# Designing a nanobody against a TrmB domain protein

The target was the transcription regulator TrmB N-terminal domain-containing protein from Candidatus Lokiarchaeota archaeon.

Target sequence: MTADTISEVVYAENLRPLQADLITLLEEKGGLNRTQIVTELLIPRTTAYDNLAELIELGLVEKTSKQINNRGRPVIFFQRTKKPLIY

Starting nanobody, numbered sequentially along the chain: QVKLQESGGGLVQPGESLTLSCAVSVRDFSLLNMGWYRQAPGKQREMVASIDSYGTTDYLDSVKGRFTVSRDNTKNTVKLQMNSLKPEDTAIYYCNALAREGRLLVRYWGQGTQVTVSS

A model of the two together, with the target as the first chain:
């Protein structure tokens, strides 16, 4: 047994419609930053942020950072994890 | 299928106003998220305004307070009111729709309408 390998199962029917849209988008496009996500889904920035935060809490989405320039701040991308989603 | 047709572009002087309109041909317009994008020569396409299926709006920071997006679910139209136009607003403006079709997200674009603000 490891509690870390038996995490809470997430059912797709229990996601809000926008959360399902976010999962679909990230599975289709790979990792995206917040600006890309709002432009792709045509939703308000605050709505995207709130729902991404919930998906991260569920373990379905993770933040990653990518250095674009040698001296610039890393850009935060959101990407789908490998945690299964039960349809 | 969703079909989009923009209108209302043109040549104006700085400080003037234009209203862009997007006629949307679809079975259930009220379910769509809608947006306006623009692309100036040599620049990346950028979202200018969005209005989701609940009517909640968002705007590019540089146009906030000058542009207003609205939708009319009885006429299947989306409008962009552009006030206090500046030369930097010169671009091709595109209407965009996002539809849920089953488990897929399907994106539709209009052909665009040119807005030119003389310098």
């Amino acid at each position: 047994m490891t509690a870390d390998t038996i995490s809470e199962v997430v059912y797709a029917e229990n996601l809000r419609p926008l959360q399902a849209d976010l999962i679909t988008l990230l599975e289709e496009k790979g990792g995206l930053n917040r600006t890309q996500i709002v432009t792709e889904l045509l939703i308000p920035r605050t709505t995207a942020y709130d729902n991404l935060a919930e998906l991260i809490e569920l373990g379905l989405v993770e933040k990653t950072s990518k250095q674009i320039n040698n001296r610039g701040r890393p850009v935060i991308f959101f990407q789908r994890t490998k945690k299964p989603l039960i349809y | 299928q969703v079909k989009l047709q923009e209108s209302g572009g043109g040549l104006v002087q700085p400080g003037e106003s234009l209203t862009l309109s997007c006629a949307v041909s679809v079975r259930d317009f009220s379910l769509l998220n809608m947006g306006w994008y623009r692309q100036a020569p040599g620049k990346q396409r950028e979202m200018v305004a969005s209005i989701d299926s609940y009517g909640t709006t968002d705007y590019l920071d540089s146009v906030k307070g000058r542009f207003t997006v609205s939708r009319d679910n009885t006429k299947n139209t989306v409008k962009l009111q552009m006030n206090s136009l500046k030369p930097e607003d010169t671009a091709i403006y595109y209407c965009n729709a996002l539809a849920r079709e089953g488990r897929l997200l399907v994106r539709y674009w209009g052909q665009g309408t040119q807005v030119t603000v003389s310098s």

Every structure and binding effect described here was computed rather than measured.

## Around the target's E40, L41 and L42

Let's begin in the binder's CDR3, where R107Y left the nanobody a weaker binder in the prediction. R107 had rested against the target's E40, hydrogen-bonding to its backbone and forming a salt bridge with its side chain. With tyrosine, no reliable pose emerged, so we can only infer that a large, neutral ring suited this spot poorly. The starting design remained the best so far, which I'll call the incumbent.

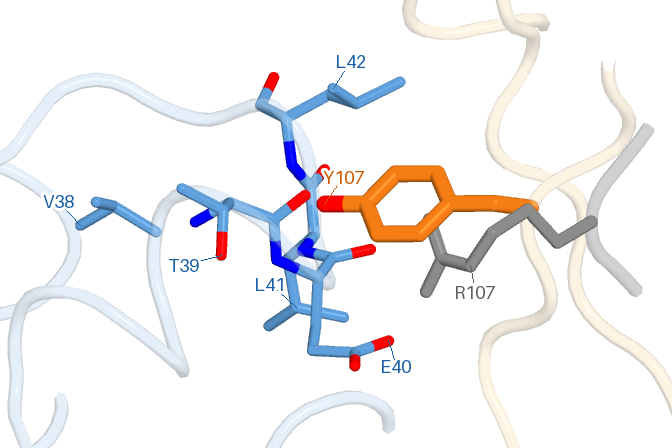
R107Y overlaid on the incumbent's pose, with the old side chain gray, the new one orange, and target residues V38 to L42 blue. Here and below, any dashes link polar atoms that lie close in one sampled model; a bond that most other predictions lack is treated as absent in the text.

Next came M34I in CDR1, and the computed verdict was neutral. Methionine had only grazed the target's L42, and isoleucine did the same, so there was apparently little at stake in this hydrophobic swap. The incumbent kept M34.

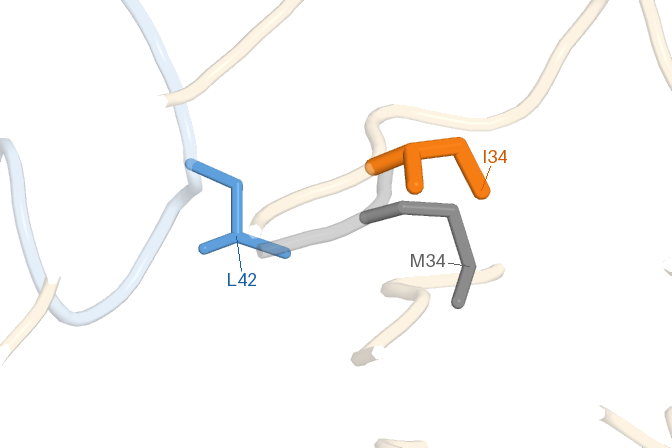
M34I beside the target's L42.

According to the prediction, L98I in CDR3 made the binder worse at holding the target. L98 had lain against the target's L41, while the mutant could not be placed with confidence. Isoleucine is the same size as leucine but branches closer to the backbone, which suggests that shape mattered in this hydrophobic contact. Leucine stayed.

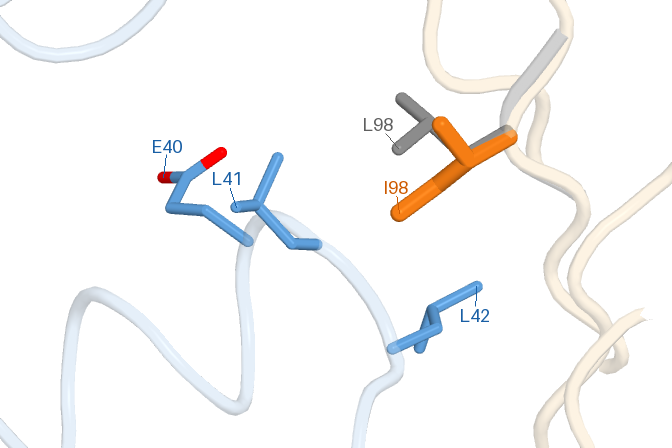
L98I overlaid near the target's E40, L41 and L42.

Introduced into the same loop, N96M was a neutral change for predicted binding. Asparagine had scarcely reached the target's L42, and methionine settled against it. Elsewhere, though, the binder's D58 lost its contact with target P44 and its hydrogen bond to the backbone of target R45, and the binder's D61 lost its salt bridge to that arginine. Gain and losses may have cancelled, and the mutation was dropped.

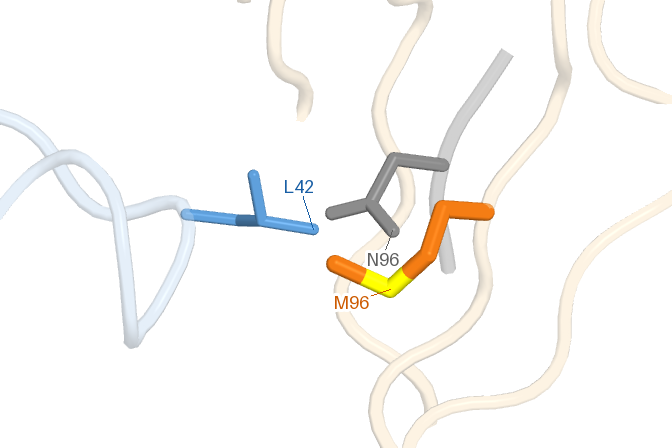
N96M beside the target's L42.

Back in CDR1, N33I left us with a weaker predicted binder. N33 had done two jobs, touching the target's L42 and hydrogen-bonding to the backbone of its L41. An isoleucine side chain cannot make that bond, which may be why this design had no dependable pose. The starting sequence was still the incumbent.

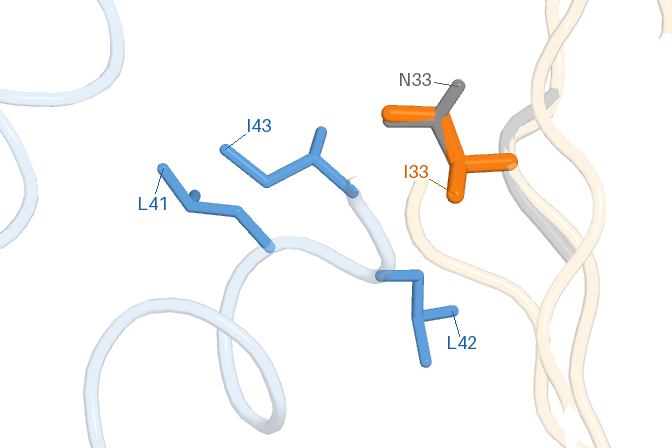
N33I overlaid near the target's L41, L42 and I43.

## The target's stretch from E40 to R45

The next design combined a CDR2 and a CDR3 mutation, D58E/R107H. The computed verdict was a gain, and it became the incumbent. The longer E58 kept aspartate's contact with target P44 and its salt bridge to target R45, and now lay against that arginine, though without the backbone hydrogen bond.

H107 gave up the salt bridge to target E40, but still touched that residue and bonded to its backbone. It also reached the target's L42, as did the binder's framework residue M47. Closer packing plausibly outweighed the lost polar contacts, but we cannot credit either mutation alone.

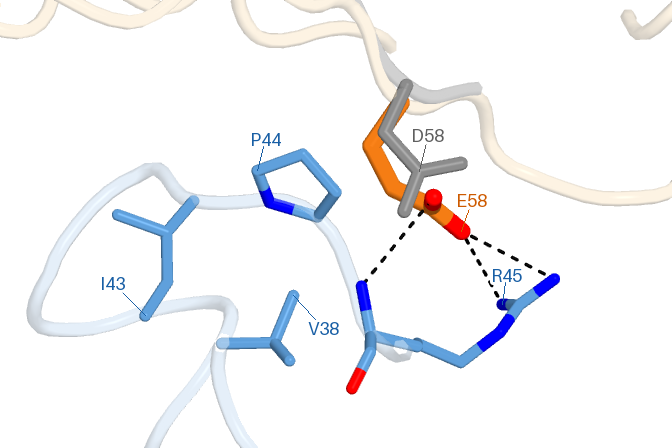
D58E among the target's V38, I43, P44 and R45.

The prediction had G35E, in CDR1, making the binder far worse at holding the target. Glycine had sat just within reach of the target's L42, and with glutamate no convincing complex formed. There was probably no room for a long, charged side chain beside that leucine.

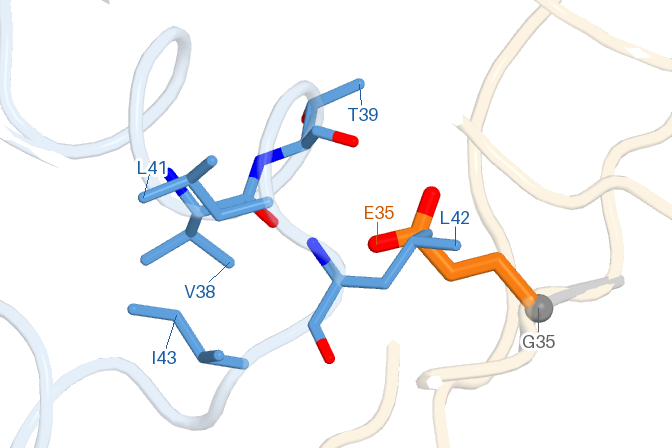
G35E overlaid near the target's V38, T39, L41, L42 and I43.

## The target's D21 and Y87, and the loop around its L42

Introduced together into CDR3, N96G/R100N was a large setback for predicted binding. N96 had only brushed the target's L42, whereas R100 had leaned on D21 in a target helix and formed a salt bridge with it. The mutant had no trustworthy pose. Losing the charge pair could explain that, but so could a backbone loosened by glycine.

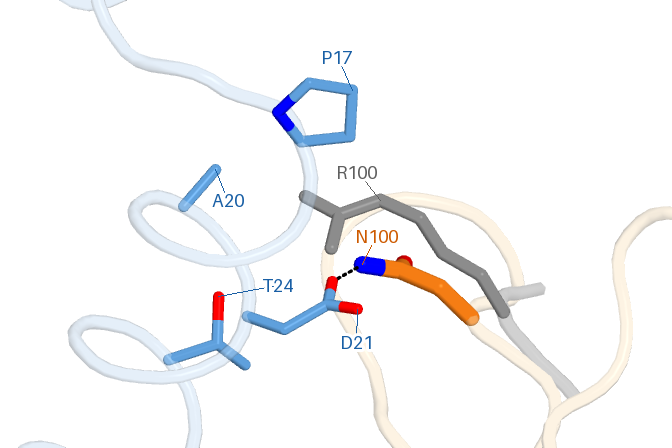
R100N with the target's P17, A20, D21 and T24.

N33R/H107R left the nanobody a much weaker binder in the calculation, with its position unresolved. Both replaced residues had hydrogen-bonded to the target's backbone, N33 at L41 and H107 at E40. Since arginine at 107 had been workable in the starting design, I suspect the bulky arginine at 33, though this pair did not isolate it.

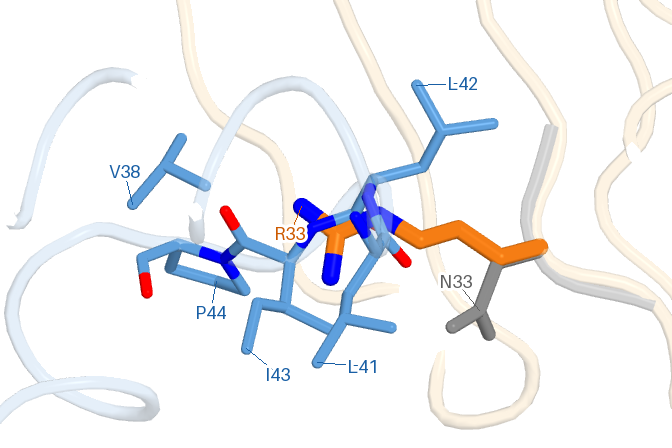
N33R overlaid near the target's V38 and L41 to P44.

Then came T56Y/H107N, and the computed verdict was a heavy loss. T56 in CDR2 had rested on the target's P44, and H107 on its E40 and L42. Tyrosine may have crowded the proline, or asparagine may have fallen short of histidine's partners. There was no reliable pose to tell us which.

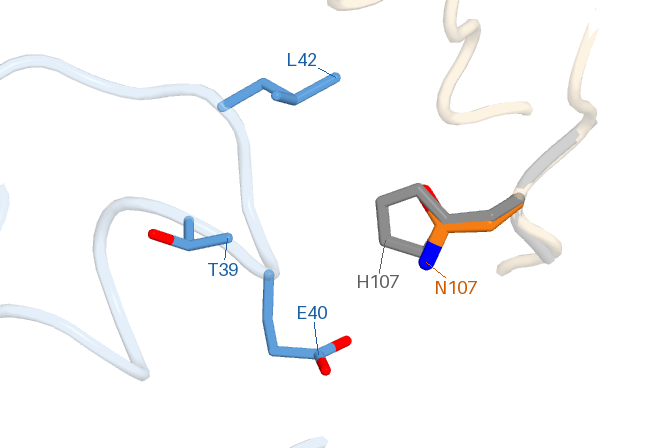
H107N from the double mutant, overlaid near the target's T39, E40 and L42.

According to the prediction, R100I/R103Q made the binder far worse at holding the target. These CDR3 arginines had supplied the salt bridge to target D21 and a contact with target Y87, respectively, and without them the placement became uncertain. Both designs lacking R100 had now fared badly, which hinted that its charge mattered, although each carried a second mutation.

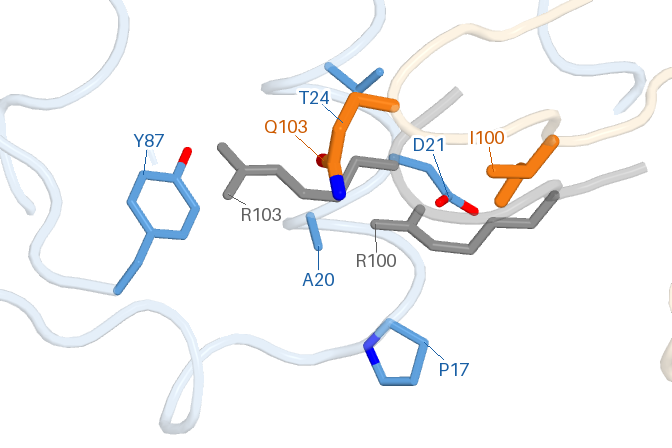
R100I/R103Q with the target's P17, A20, D21, T24 and Y87.

Introduced alone, R103I was a setback for modelled binding. Arginine had lain against the target's Y87, while isoleucine lost that contact and merely skimmed the target's T24. Arginine's length and flat tip suit an aromatic neighbour, and a shorter hydrophobic side chain apparently could not stand in for it.

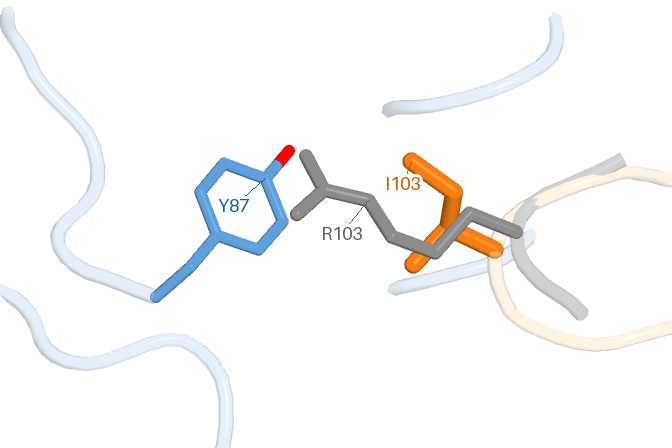
R103I and the target's Y87.

## The binder's residues surrounding target L42

With D58E/R107H still the incumbent, H107N by itself left a far weaker predicted binder. Histidine had combined a hydrogen bond to the backbone of target E40 with packing against that residue and target L42. Asparagine gave no dependable pose, so this mutation was damaging even without T56Y. It can form hydrogen bonds, but perhaps lacked the reach and surface of histidine or arginine, while the earlier tyrosine may have been too bulky.

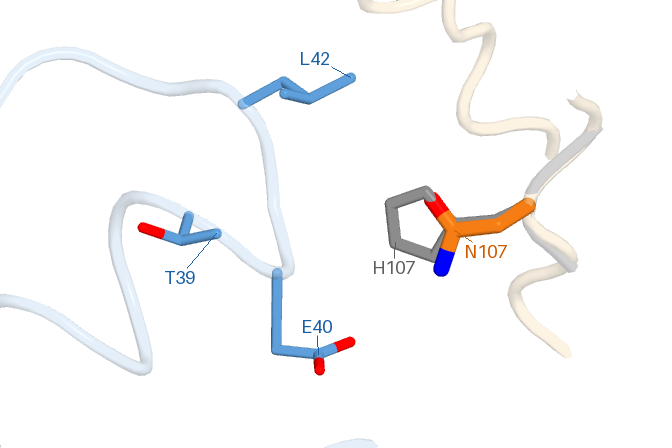
H107N alone, overlaid near the target's T39, E40 and L42.

For D52G in CDR2, the computed verdict was a large loss. Aspartate had made only glancing contact with the target's L42, I43 and P44, yet the mutant could not be placed reliably. The contacts did not explain this one, though D52 may have helped hold its own loop in shape.

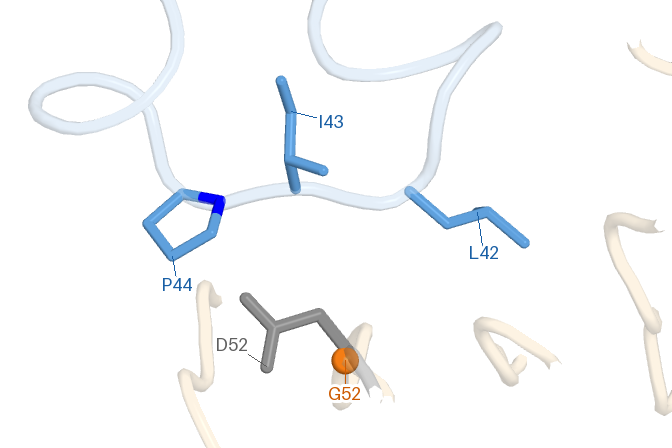
D52G overlaid near the target's L42, I43 and P44.

Nearby in CDR2, S50W was predicted to make the binder far worse at holding the target. The small serine had already been up against the target's L42, and tryptophan yielded no credible complex. The simplest inference is that it took the space the leucine needed.

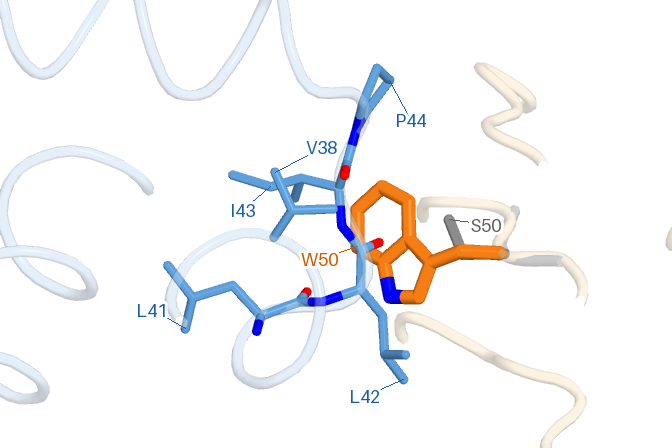
S50W overlaid near the target's V38 and L41 to P44.

Introduced into the incumbent, N33D/L98T was a severe setback for predicted binding and left the pose in doubt. Both positions had engaged the target's L41, N33 through a backbone hydrogen bond and L98 through packing. Aspartate lacks asparagine's hydrogen-bond donor, and threonine offers less hydrophobic surface than leucine, so either could have contributed.

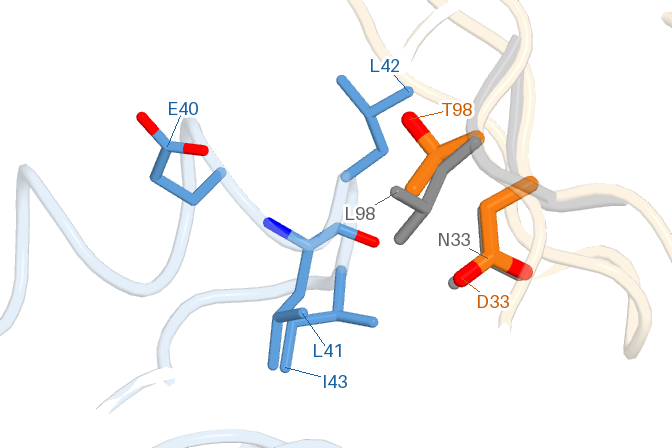
N33D/L98T overlaid near the target's E40 to I43.

N33W/H107R left the nanobody a far weaker binder as modelled, again without a settled pose. It replaced the side chains that had bonded to the target's backbone at L41 and E40, both of which had also touched its L42. Every design that changed N33 had lost ground, although only N33I had tested that position alone. The incumbent stood.

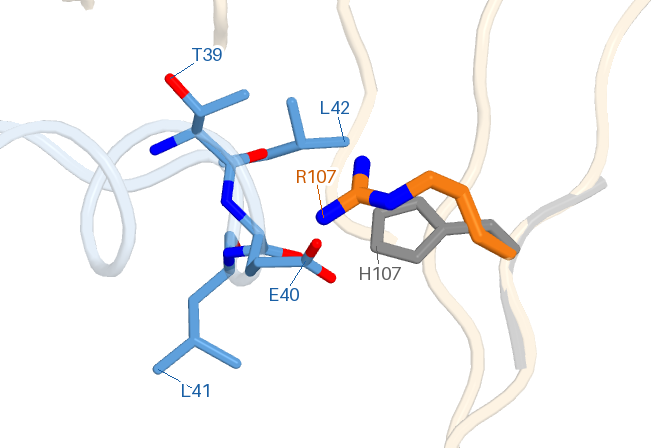
H107R overlaid near the target's T39 to L42.

Next was S50A in CDR2. The computed verdict was a gain, and the mutation joined the incumbent. Alanine sat against the target's L42 just as serine had, so the contacts alone gave no reason. Removing a hydroxyl beside a leucine probably made a better hydrophobic match, without the bulk of tryptophan.

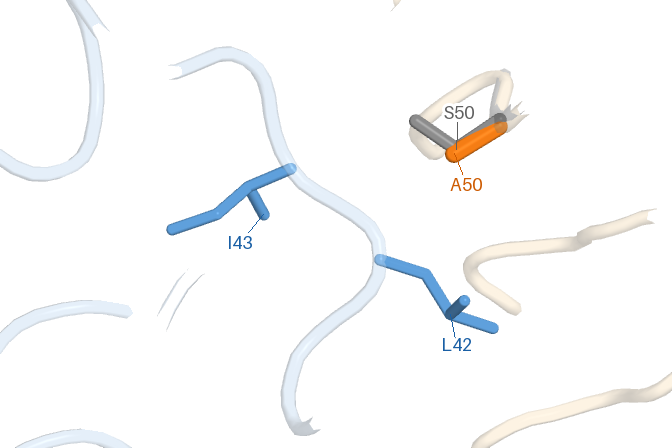
S50A beside the target's L42 and I43.

According to the prediction, N96V in CDR3 made the binder better at holding the target, and it too was carried forward. Valine, like asparagine, only grazed the target's L42. Meanwhile the binder's Y37 stopped packing against target T39 and L42, and its H107 stopped packing against that leucine, so the contacts did not account for the gain. A compact, branched side chain may have steadied the local backbone in a way methionine had not, though methionine was tried on an earlier incumbent.

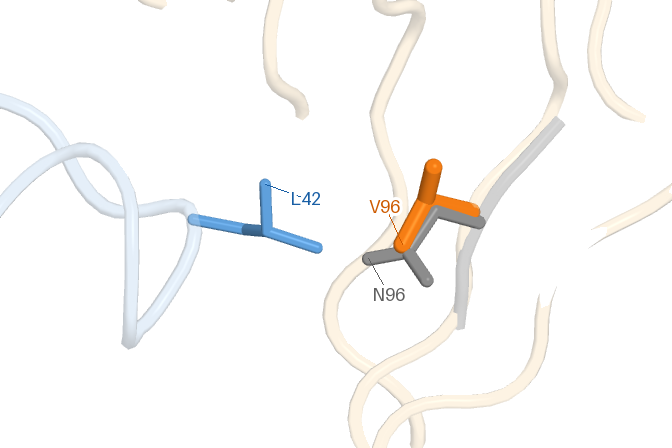
N96V beside the target's L42.

## The whole interface

The best design overall carried S50A/D58E/N96V/R107H. Its predicted binding was far better than that of the start, and its interface was modelled with moderate confidence.

Final nanobody: QVKLQESGGGLVQPGESLTLSCAVSVRDFSLLNMGWYRQAPGKQREMVAAIDSYGTTEYLDSVKGRFTVSRDNTKNTVKLQMNSLKPEDTAIYYCVALAREGRLLVHYWGQGTQVTVSS

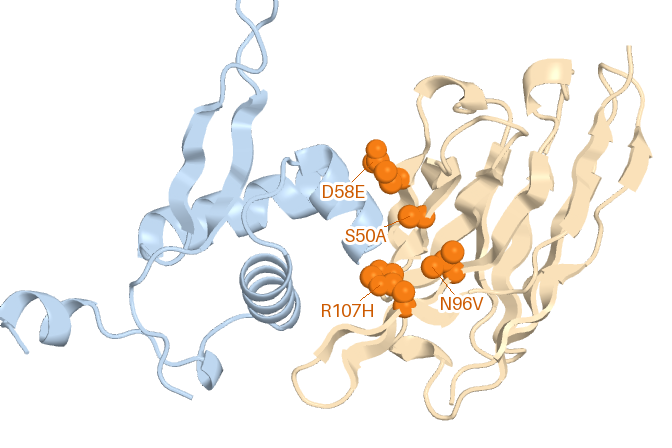
The final complex, with the target pale blue, the binder pale orange, and the side chains that differ from the start as orange spheres.

So what did this target want? The predictions favored a close, largely hydrophobic fit around its L41 and L42. On the binder, that meant leucine at 98, methionine at 47 and a small alanine at 50, with valine nearby at 96. They also favored keeping hydrogen bonds to the target's backbone, which ran from binder N33 to target L41, from H107 to target E40, and from Y37 to target T39.

On one flank, the favored design met the target's R45 with the acidic E58 and D61, and its P44 with T56 and E58. On the other, it paired R100 with the target's D21, set the long R103 against the target's Y87, and laid L105 along the target's D21, T24 and L25. Bear in mind that the binder's E58 and H107 arrived together, its T56 and R100 were changed only in pairs, and its Y37, M47, D61 and L105 were never varied.

As for what to avoid in the binder, the predictions argued against great bulk at 50, glutamate in place of G35, tyrosine or asparagine at 107, and isoleucine at 33, 98 or 103. They also favored keeping D52 over glycine, however lightly it seemed to touch the target.